Client: The site on my target, a DUF3885 domain-containing protein from Staphylococcaceae, mixes oily helical surface with charged and polar side chains. How does a 70-residue minibinder cover the one without stranding the other?

Target: MGKKKVKSSQKIQYNVSNDKNIVDNFKVVINSSEWLKSCVIKEINFSNKYHDYKEMAQTLTKVMTEVIFDIQQNGFDIFNKNSIYYQRNHHCHIIDGEKKEIVKKILDEIYTNKLDIDSDEEKKLWQYGVTSGLRIICLYDQANCLVHPLFIDPYHLIYPSEKYNKKDVMKNSFCPIESFII

Starting binder: MSRRERRRRRRRSEEIIKEQLAKVFQAYREMIRIQEEGGDPEEYRRAQREFMERLRELQRILREAEEEER

Modelled complex:
């Protein structure tokens, strides 16, 4: 097994916009490149592989420039079960029950070293979403004001809608990590 | 423009996108490496700026590819 382990590093984070009236203590922490990895799990009808490089590029740029920035600036409102705006307009909510078990299966497929997301009841699984189908699955550590993006669900297959054709997505073949490791 | 010329432009556009994605991902892995190895904050900030610059270039390439398809 590789010697590099995911570590909690609080000193390095994404670029945060300046706002003199906001305390800059909400952090997006990414400890591994693996959160960008795709998998296919036929038994639960899940795939986060991309159709082609253009779609991968469009999704990656949106995630890294718009989504991460939004979470950094608005995280206290986003990861708040009392926020009607984000729940209704952006599909941001806690993941629990049956859907949490689906997320665990996906995490086991993506991460070489299994993540123990149940070790601390204060940490909750959240979906971050936008009005499109793009979702980010996150672990929210409320006590430390930290969010860990865990993986991307670009076709919202964990909480699907009837207007998407999930079977066509299962034929997608492009994973960022596999495509660019070679 | 002929159909053959359109196919050549699409192939070139896809190749340019793939090449820039490789640069973005390379910069991303460098940023993560520095974080994992405990590099100083300035080294991380330089790596982050490089990553963001390569991302901005990818956005430009995607916008230009969209404009050429019109």
């Amino acid at each position: 097994m590789g010697k590099k382990k995911v570590k909690s590093s609080q000193k390095i984070q994404y670029n945060v916009s300046n706002d003199k009236n906001i305390v800059d203590n909400f952090k997006v922490v990414i400890n591994s490149s693996e959160w960008l990895k795709s998998c296919v799990i036929k038994e639960i009808n899940f795939s986060n592989k991309y159709h082609d490089y253009k779609e991968m590029a469009q999704t990656l740029t949106k995630v890294m420039t718009e989504v991460i920035f939004d979470i950094q600036q608005n995280g206290f409102d986003i990861f708040n079960k009392n926020s009607i705006y984000y729940q209704r307009n952006h599909h941001c909510h806690i993941i629990d029950g049956e859907k949490k078990e689906i997320v665990k299966k996906i995490l086991d497929e993506i991460y070489t070293n299994k993540l123990d997301i149940d070790s601390d009841e204060e940490k909750k699984l959240w979906q971050y979403g936008v009005t499109s189908g793009l979702r980010i699955i996150c672990l929210y550590d409320q006590a430390n004001c930290l969010v860990h993006p865990l993986f991307i669900d670009p076709y919202h297959l964990i909480y699907p809608s009837e207007k998407y054709n999930k079977k066509d997505v299962m034929k997608n073949s492009f994973c960022p990590i596999e495509s660019f490791i070679i | 423009m002929s159909r053959r010329e359109r196919r050549r432009r699409r192939r070139r556009s896809e190749e340019i996108i793939k090449e820039q994605l490789a640069k973005v991902f390379q910069a991303y892995r460098e940023m993560i490496r520095i974080q994992e190895e405990g590099g100083d904050p300035e080294e991380y900030r330089r790596a982050q700026r490089e990553f963001m610059e390569r991302l901005r270039e990818l956005q430009r390439i995607l916008r230009e590819a969209e404009e050429e398809e019109r």

Consultant: Every structure and outcome here comes from a structural model, so the effects are plausible but unverified predictions. The binder starts with two helices on the site. The first lies against target Tyr53, Phe180 and Leu36, the second along target Ala57, Thr61 and Met64.

Client: What about E14Q with I32L in the binder's first helix? Glu14 has no steady contact, and Ile32 grazes target Ser32 and Ser33.

Consultant: The mutant ranks higher and becomes the working design. The pose shifts, Leu32 packs against both serines, and Gln14 hydrogen-bonds to target Asp52 and the Tyr53 backbone. A neutral amide probably suits Asp52 better than another acid, though either substitution could contribute.

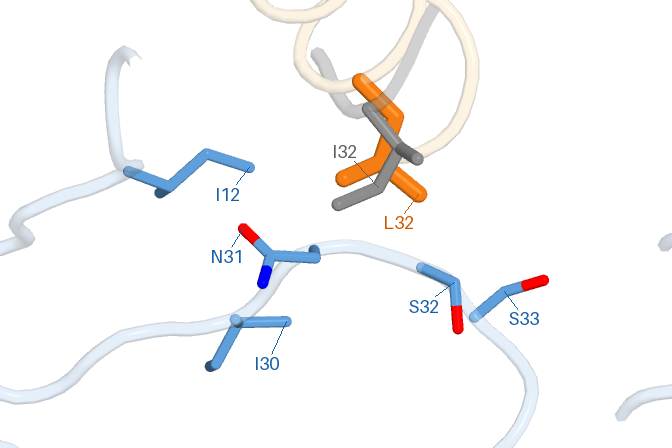
I32L near target Ser32 and Ser33, with the old side chain gray, the new one orange and target residues blue. In every panel, a dashed line is a polar contact in that particular model; the discussion ignores those that don't recur across predictions.

Client: Suppose Q14E reverses that amide, alongside K18F, where the lysine lies against target Tyr53 and Phe180?

Consultant: Predicted affinity is lower. Phe18 keeps the same neighbors, but Glu14 loses its hold on the target, outweighing, it seems, new hydrogen bonds from binder Tyr28 and Gln35. Repulsion from target Asp52 is a plausible cause.

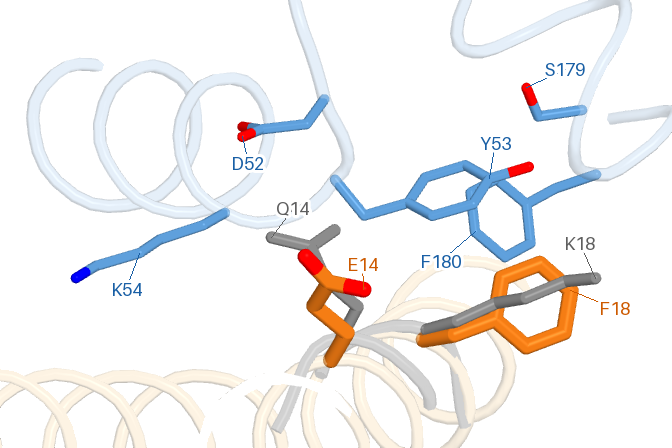
K18F and Q14E beside target Asp52, Tyr53 and Phe180.

Client: And Q48L with L58H in the second helix? Gln48 brushes target Tyr14, while Leu58 rests on target Ala57.

Consultant: That is predicted to be severely damaging, and no reliable pose emerges. A polar ring may fit poorly against the small, nonpolar alanine, but no contacts are available to confirm it.

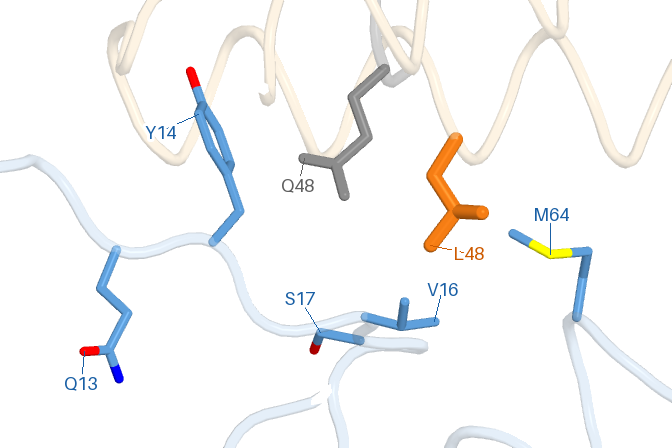
Q48L near target Gln13, Tyr14 and Val16.

Client: How do Y28W and Q59A fare? Tyr28 hydrogen-bonds to target Trp35 and contacts Ser33, Leu36 and Met64; Gln59 lies on target Thr61.

Consultant: They rank far lower. Trp28 still packs but loses the hydrogen bond and Met64, Ala59 hardly reaches Thr61, and binder Gln35 releases the target Ile30 backbone. The tyrosine hydroxyl may supply something extra ring area cannot.

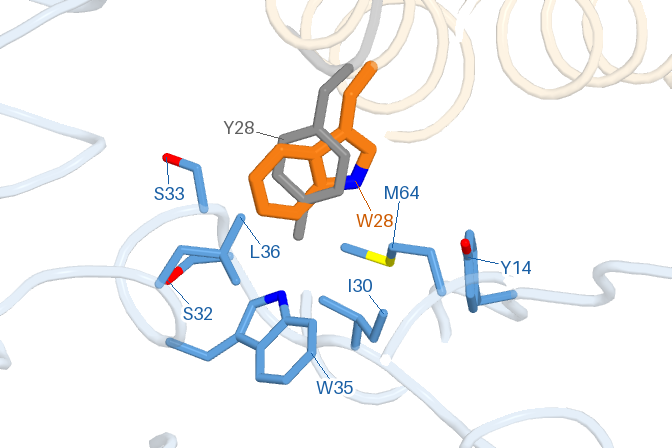
Y28W among target Ser33, Trp35, Leu36 and Met64.

Client: Consider Q14Y, A22Y, L62N and E66W. Gln14 holds target Asp52 and Tyr53, Ala22 touches target Phe180, Leu62 covers target Ala57 and Gln58, and Glu66 hydrogen-bonds to that glutamine.

Consultant: The set is expected to reduce affinity sharply. All the new rings find packing, and Asn62 bonds to the target Lys54 backbone, but the hydrogen bonds from binder positions 14 and 66 vanish. Added bulk apparently fails to compensate.

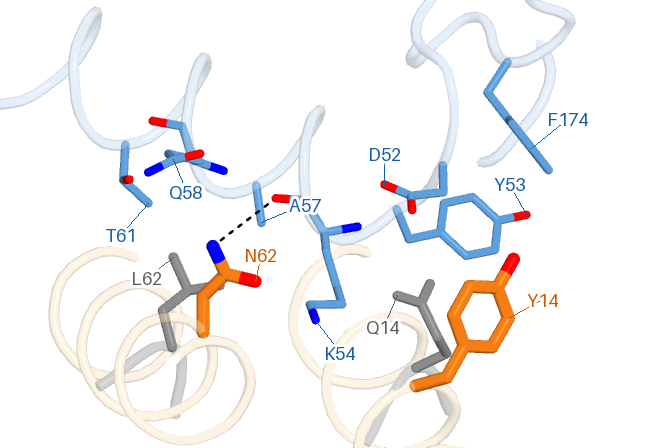
L62N and Q14Y near target Asp52, Tyr53, Lys54 and Ala57.

Client: What of Q48I and E69Q? Gln48 only skims target Tyr14, whereas Glu69 forms a salt bridge with target Lys54.

Consultant: They are predicted to be tolerated, without gain, so the working design stands. Ile48 skims target Gln13, and Gln69 hydrogen-bonds to Lys54, suggesting a neutral partner can serve there.

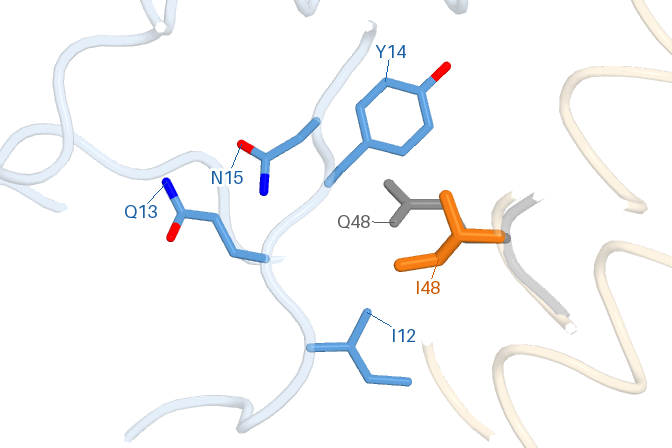
Q48I beside target Gln13 and Tyr14.

Client: Then Y28H with L55Y? Tyr28 has its bond to target Trp35 and its surrounding packing; Leu55 sits on target Thr61 and Thr65.

Consultant: Predicted affinity is much lower. Tyr55 reaches target Leu60, Thr61 and Met64, but His28 retains only target Ser33. Histidine is probably too short to do the tyrosine's job, although Tyr55 may share the blame.

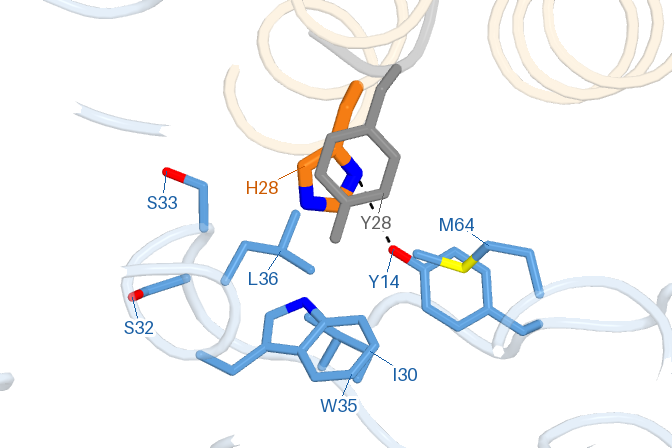
Y28H near target Ser33, Trp35 and Leu36.

Client: How about R10I, K18Y, F25W and L58R? Arg10 has no regular partner. On the target, Lys18 touches Tyr53 and Phe180, Phe25 nestles among Leu36, Leu60, Pro176 and Phe180, and Leu58 meets Ala57.

Consultant: This mutant is predicted to be very harmful, with no dependable placement. Tryptophan could crowd the hydrophobic cluster, and arginine brings charge to a nonpolar contact, but neither effect is isolated.

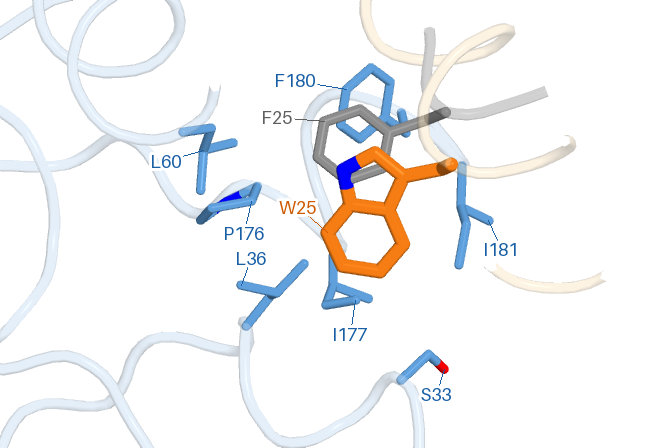
F25W among target Leu36, Leu60, Pro176 and Phe180.

Client: And Q48V plus E66R, replacing the slight touch on target Tyr14 and the hydrogen bond to target Gln58?

Consultant: It ranks about level and is not kept. Val48 packs on target Val16, binder Tyr28 gains a bond to the target Ser32 backbone, and Arg66 finds no steady partner. The Gln58 bond seems dispensable, or the gains offset its loss.

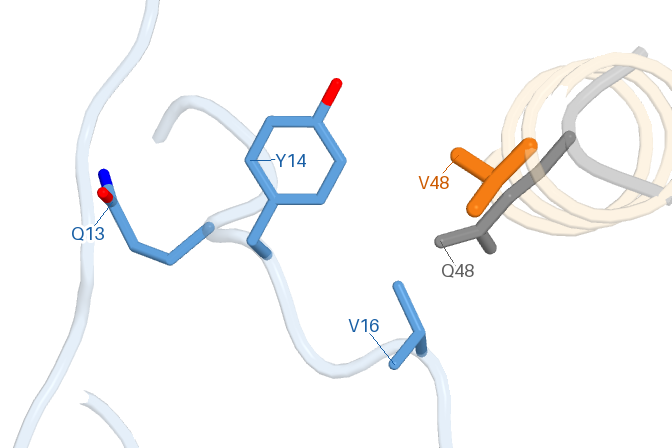
Q48V near target Tyr14 and Val16.

Client: What happens with I17F, L32A, F51L and L55F? On the target, Ile17 contacts Tyr53 and Lys54, Leu32 the serines, Phe51 Met64, and Leu55 Thr61 and Thr65.

Consultant: They are predicted to be harmless but no better, so nothing carries forward. In a shifted pose, Ala32 and Leu51 lose contact, while Phe17 adds target Ala57 and Phe55 reaches target Leu60 and Met64. Binder Met52 also meets Met64. Hydrophobic coverage appears to be redistributed.

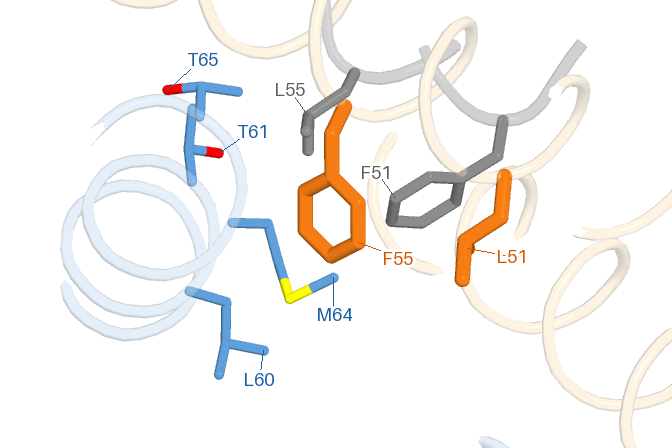
L55F and F51L beside target Leu60, Thr61 and Met64.

Client: Take Q14L, F25Y, L32F and G38K. Gln14 bonds to target Asp52 and Tyr53, Phe25 fills the hydrophobic cluster, Leu32 meets the target serines, and loop residue Gly38 has no lasting contact.

Consultant: The combination is expected to reduce affinity. The pose shifts: Leu14 makes no hydrogen bonds, and Tyr25 holds only target Ile177 and Phe180. Phe32 adds target Ile30, and Lys38 grazes target Tyr14. Lost polar bonds and a hydroxyl in oily surroundings are both reasonable suspects.

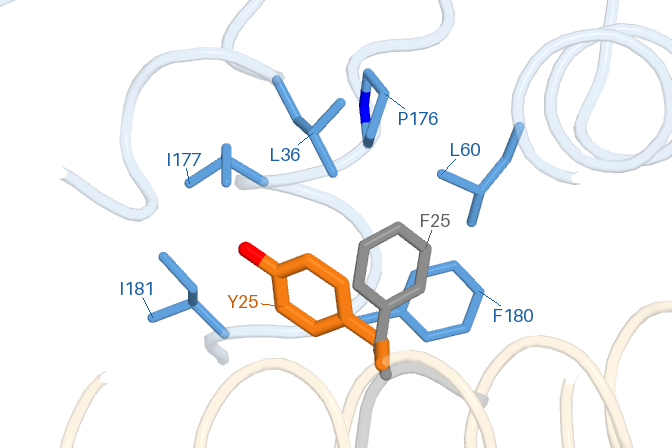
F25Y near target Leu36, Leu60, Ile177 and Phe180.

Client: What about L62F and E66N, where the leucine covers target Ala57 and Gln58 and the glutamate bonds to Gln58?

Consultant: These rank far lower, and the model cannot settle on a pose. Since an earlier mutant loses the Glu66 bond without penalty, crowding by Phe62 is the likelier explanation.

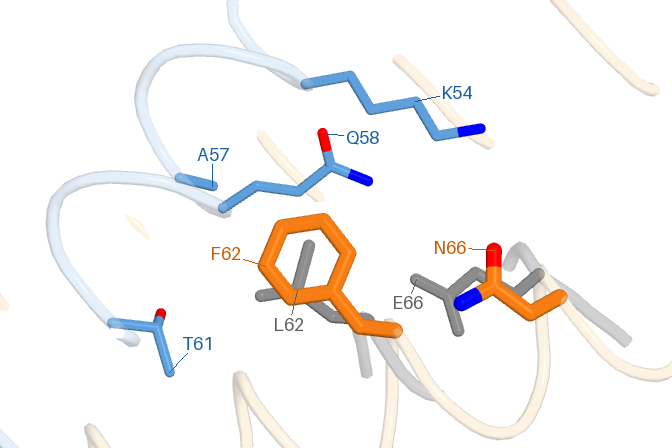
L62F and E66N near target Lys54, Ala57 and Gln58.

Client: And L58F with E66I, changing the contact on target Ala57 and that same hydrogen bond?

Consultant: The pair is predicted to be highly damaging, again without a trustworthy pose. Phenylalanine is nonpolar, so if binder position 58 is responsible, shape probably matters as well as polarity.

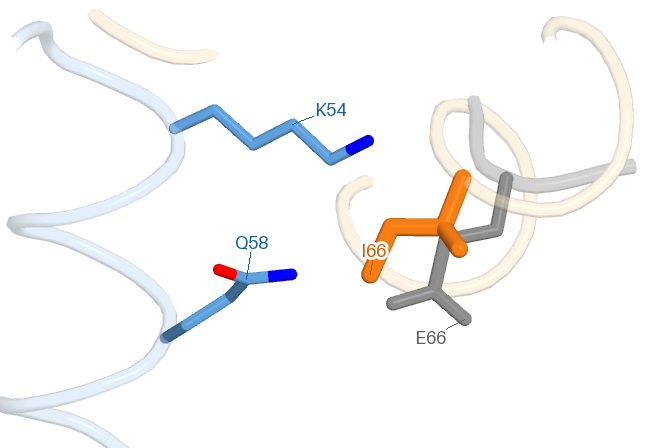
E66I near target Lys54 and Gln58, with the mutant laid onto the earlier design's pose.

Client: How do S13N, R56Y, Q59K and L62A fare? Ser13 and Arg56 have no steady contacts, Gln59 rests on target Thr61, and Leu62 on target Ala57 and Gln58.

Consultant: They are expected to enhance affinity, and this becomes the working design. Tyr56 packs on target Thr65. Lys59 keeps Thr61, hydrogen-bonds to Thr65 and forms a salt bridge with target Glu66. Asn13 stays free and Ala62 makes only light contact, while the binder's own Glu66 pairs with target Lys54. Better charge matching plausibly helps, though no substitution can claim sole credit.

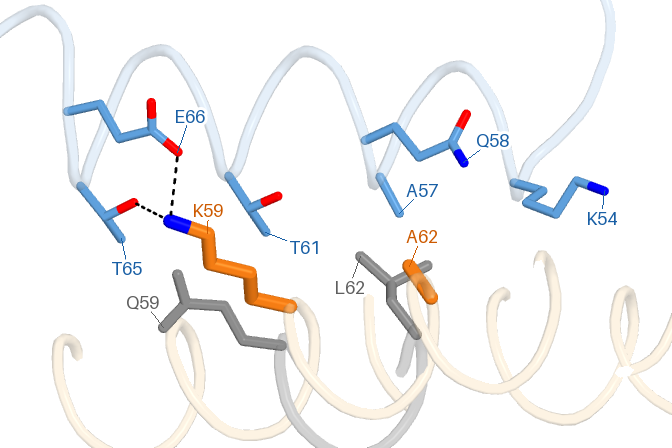
Q59K and L62A near target Ala57, Thr61, Thr65 and Glu66.

Client: From there, what of F25D and A62G? Phe25's cluster now includes target Ile181, and Ala62 brushes target Lys54, Ala57 and Gln58.

Consultant: Predicted affinity is far lower, and the binder sits differently. Asp25 retains only target Phe180; Gly62 skims target Tyr53 and Lys54. Burying a carboxylate among hydrocarbons is costly, and glycine may loosen the helix.

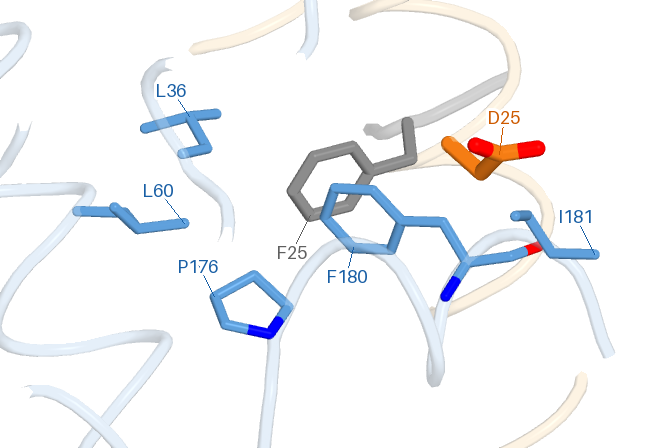
F25D among target Leu36, Leu60, Phe180 and Ile181.

Client: And A22V, F25V, L58Y and A62S? Ala22 touches target Phe180, Phe25 fills its cluster, Leu58 lies on target Ala57 and Thr61, and Ala62 has only glancing contacts.

Consultant: The mutant is predicted to be very harmful, and its placement is uncertain. Valine may underfill the cluster while tyrosine overfills the leucine's space.

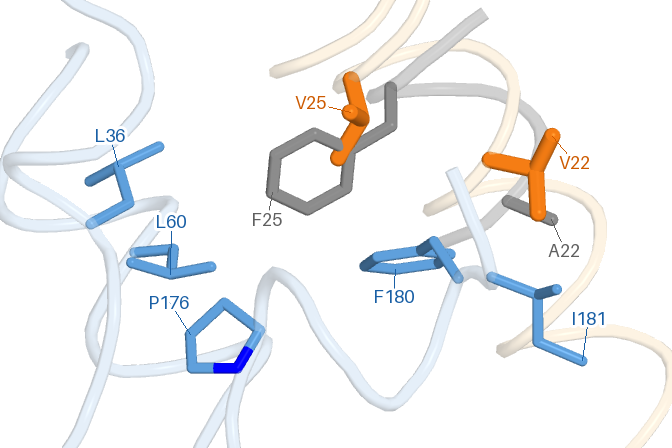
F25V and A22V near target Leu36, Pro176 and Phe180.

Client: What about Q14M and Y56R? Gln14 bonds to target Asp52 and Tyr53, and Tyr56 lies on target Thr65.

Consultant: They rank much lower. Met14 packs on target Asp52, Tyr53 and Lys54 without hydrogen bonds, and Arg56 loses contact. Binder Tyr28 and Arg29 also lose bonds to the target backbone. Similar length evidently need not replace an amide, though losing Tyr56 may matter too.

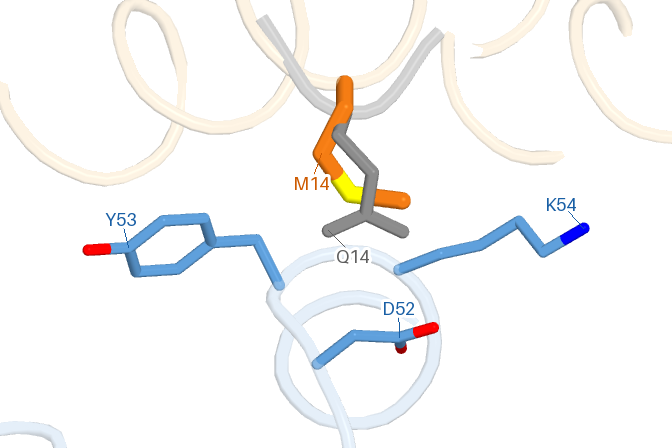
Q14M beside target Asp52, Tyr53 and Lys54.

Client: Consider Q14M, L21K, F25W and R29M. Gln14 and Phe25 sit as before, Leu21 contacts target Tyr53, Met56, Ala57 and Phe180, and Arg29 touches target Ile181 and bonds to the Phe180 backbone.

Consultant: This is expected to reduce affinity greatly. In a different pose, Met14 disengages, Lys21 turns to target Ser179, Trp25 keeps only target Phe180 and Ile181, and Met29 grazes target Ser33. Charge and bulk probably disrupt the hydrophobic center together.

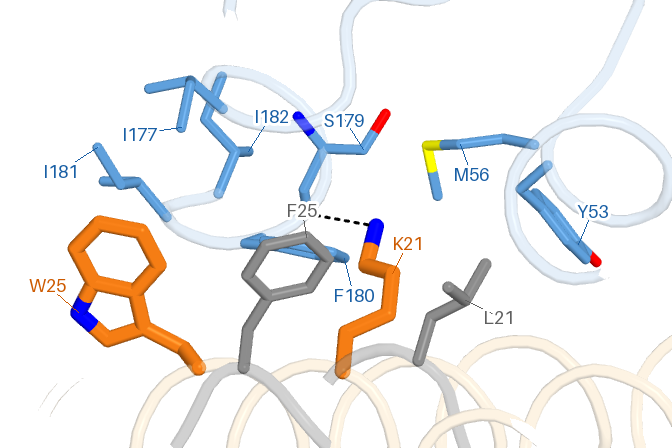
L21K and F25W near target Tyr53, Met56, Ser179 and Phe180.

Client: Which design comes out best overall?

Consultant: The one carrying S13N, E14Q, I32L, R56Y, Q59K and L62A. It ranks far higher than the start, with a confidently predicted interface.

Final binder: MSRRERRRRRRRNQEIIKEQLAKVFQAYREMLRIQEEGGDPEEYRRAQREFMERLYELKRIAREAEEEER

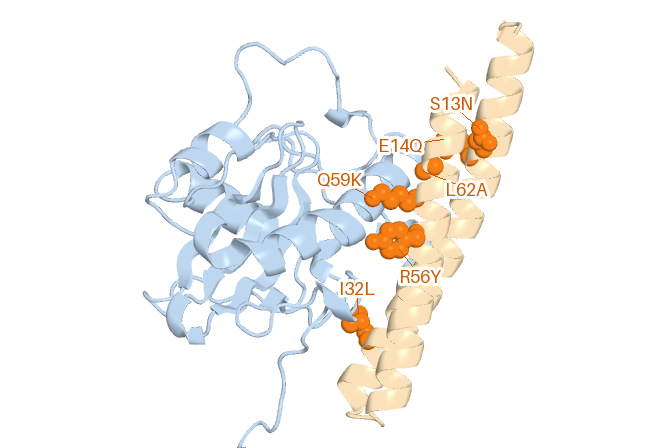
The final complex, with the target pale blue, the binder pale orange and side chains that differ from the start as orange spheres.

Client: So what does this target want?

Consultant: The predictions favor a closely fitted hydrophobic center: binder Leu21 against target Tyr53 and Phe180, Phe25 among target Leu36, Leu60 and Phe180, and Leu58 on target Ala57 and Thr61. Around it, they favor an amide at binder position 14 for target Asp52, Tyr28 for target Trp35, and Tyr56 and Lys59 facing target Thr65 and Glu66. Target Lys54 suits acidic or amide partners. Binder position 48 accepts small branched side chains, and 17, 32, 51 and 55 allow some hydrophobic reshuffling.

Because substitutions come in groups, individual blame remains an inference. Still, the predictions favor avoiding charge or resizing in the center, a large ring at binder position 62, and any replacement that gives up the hydrogen bonds of Gln14 or Tyr28.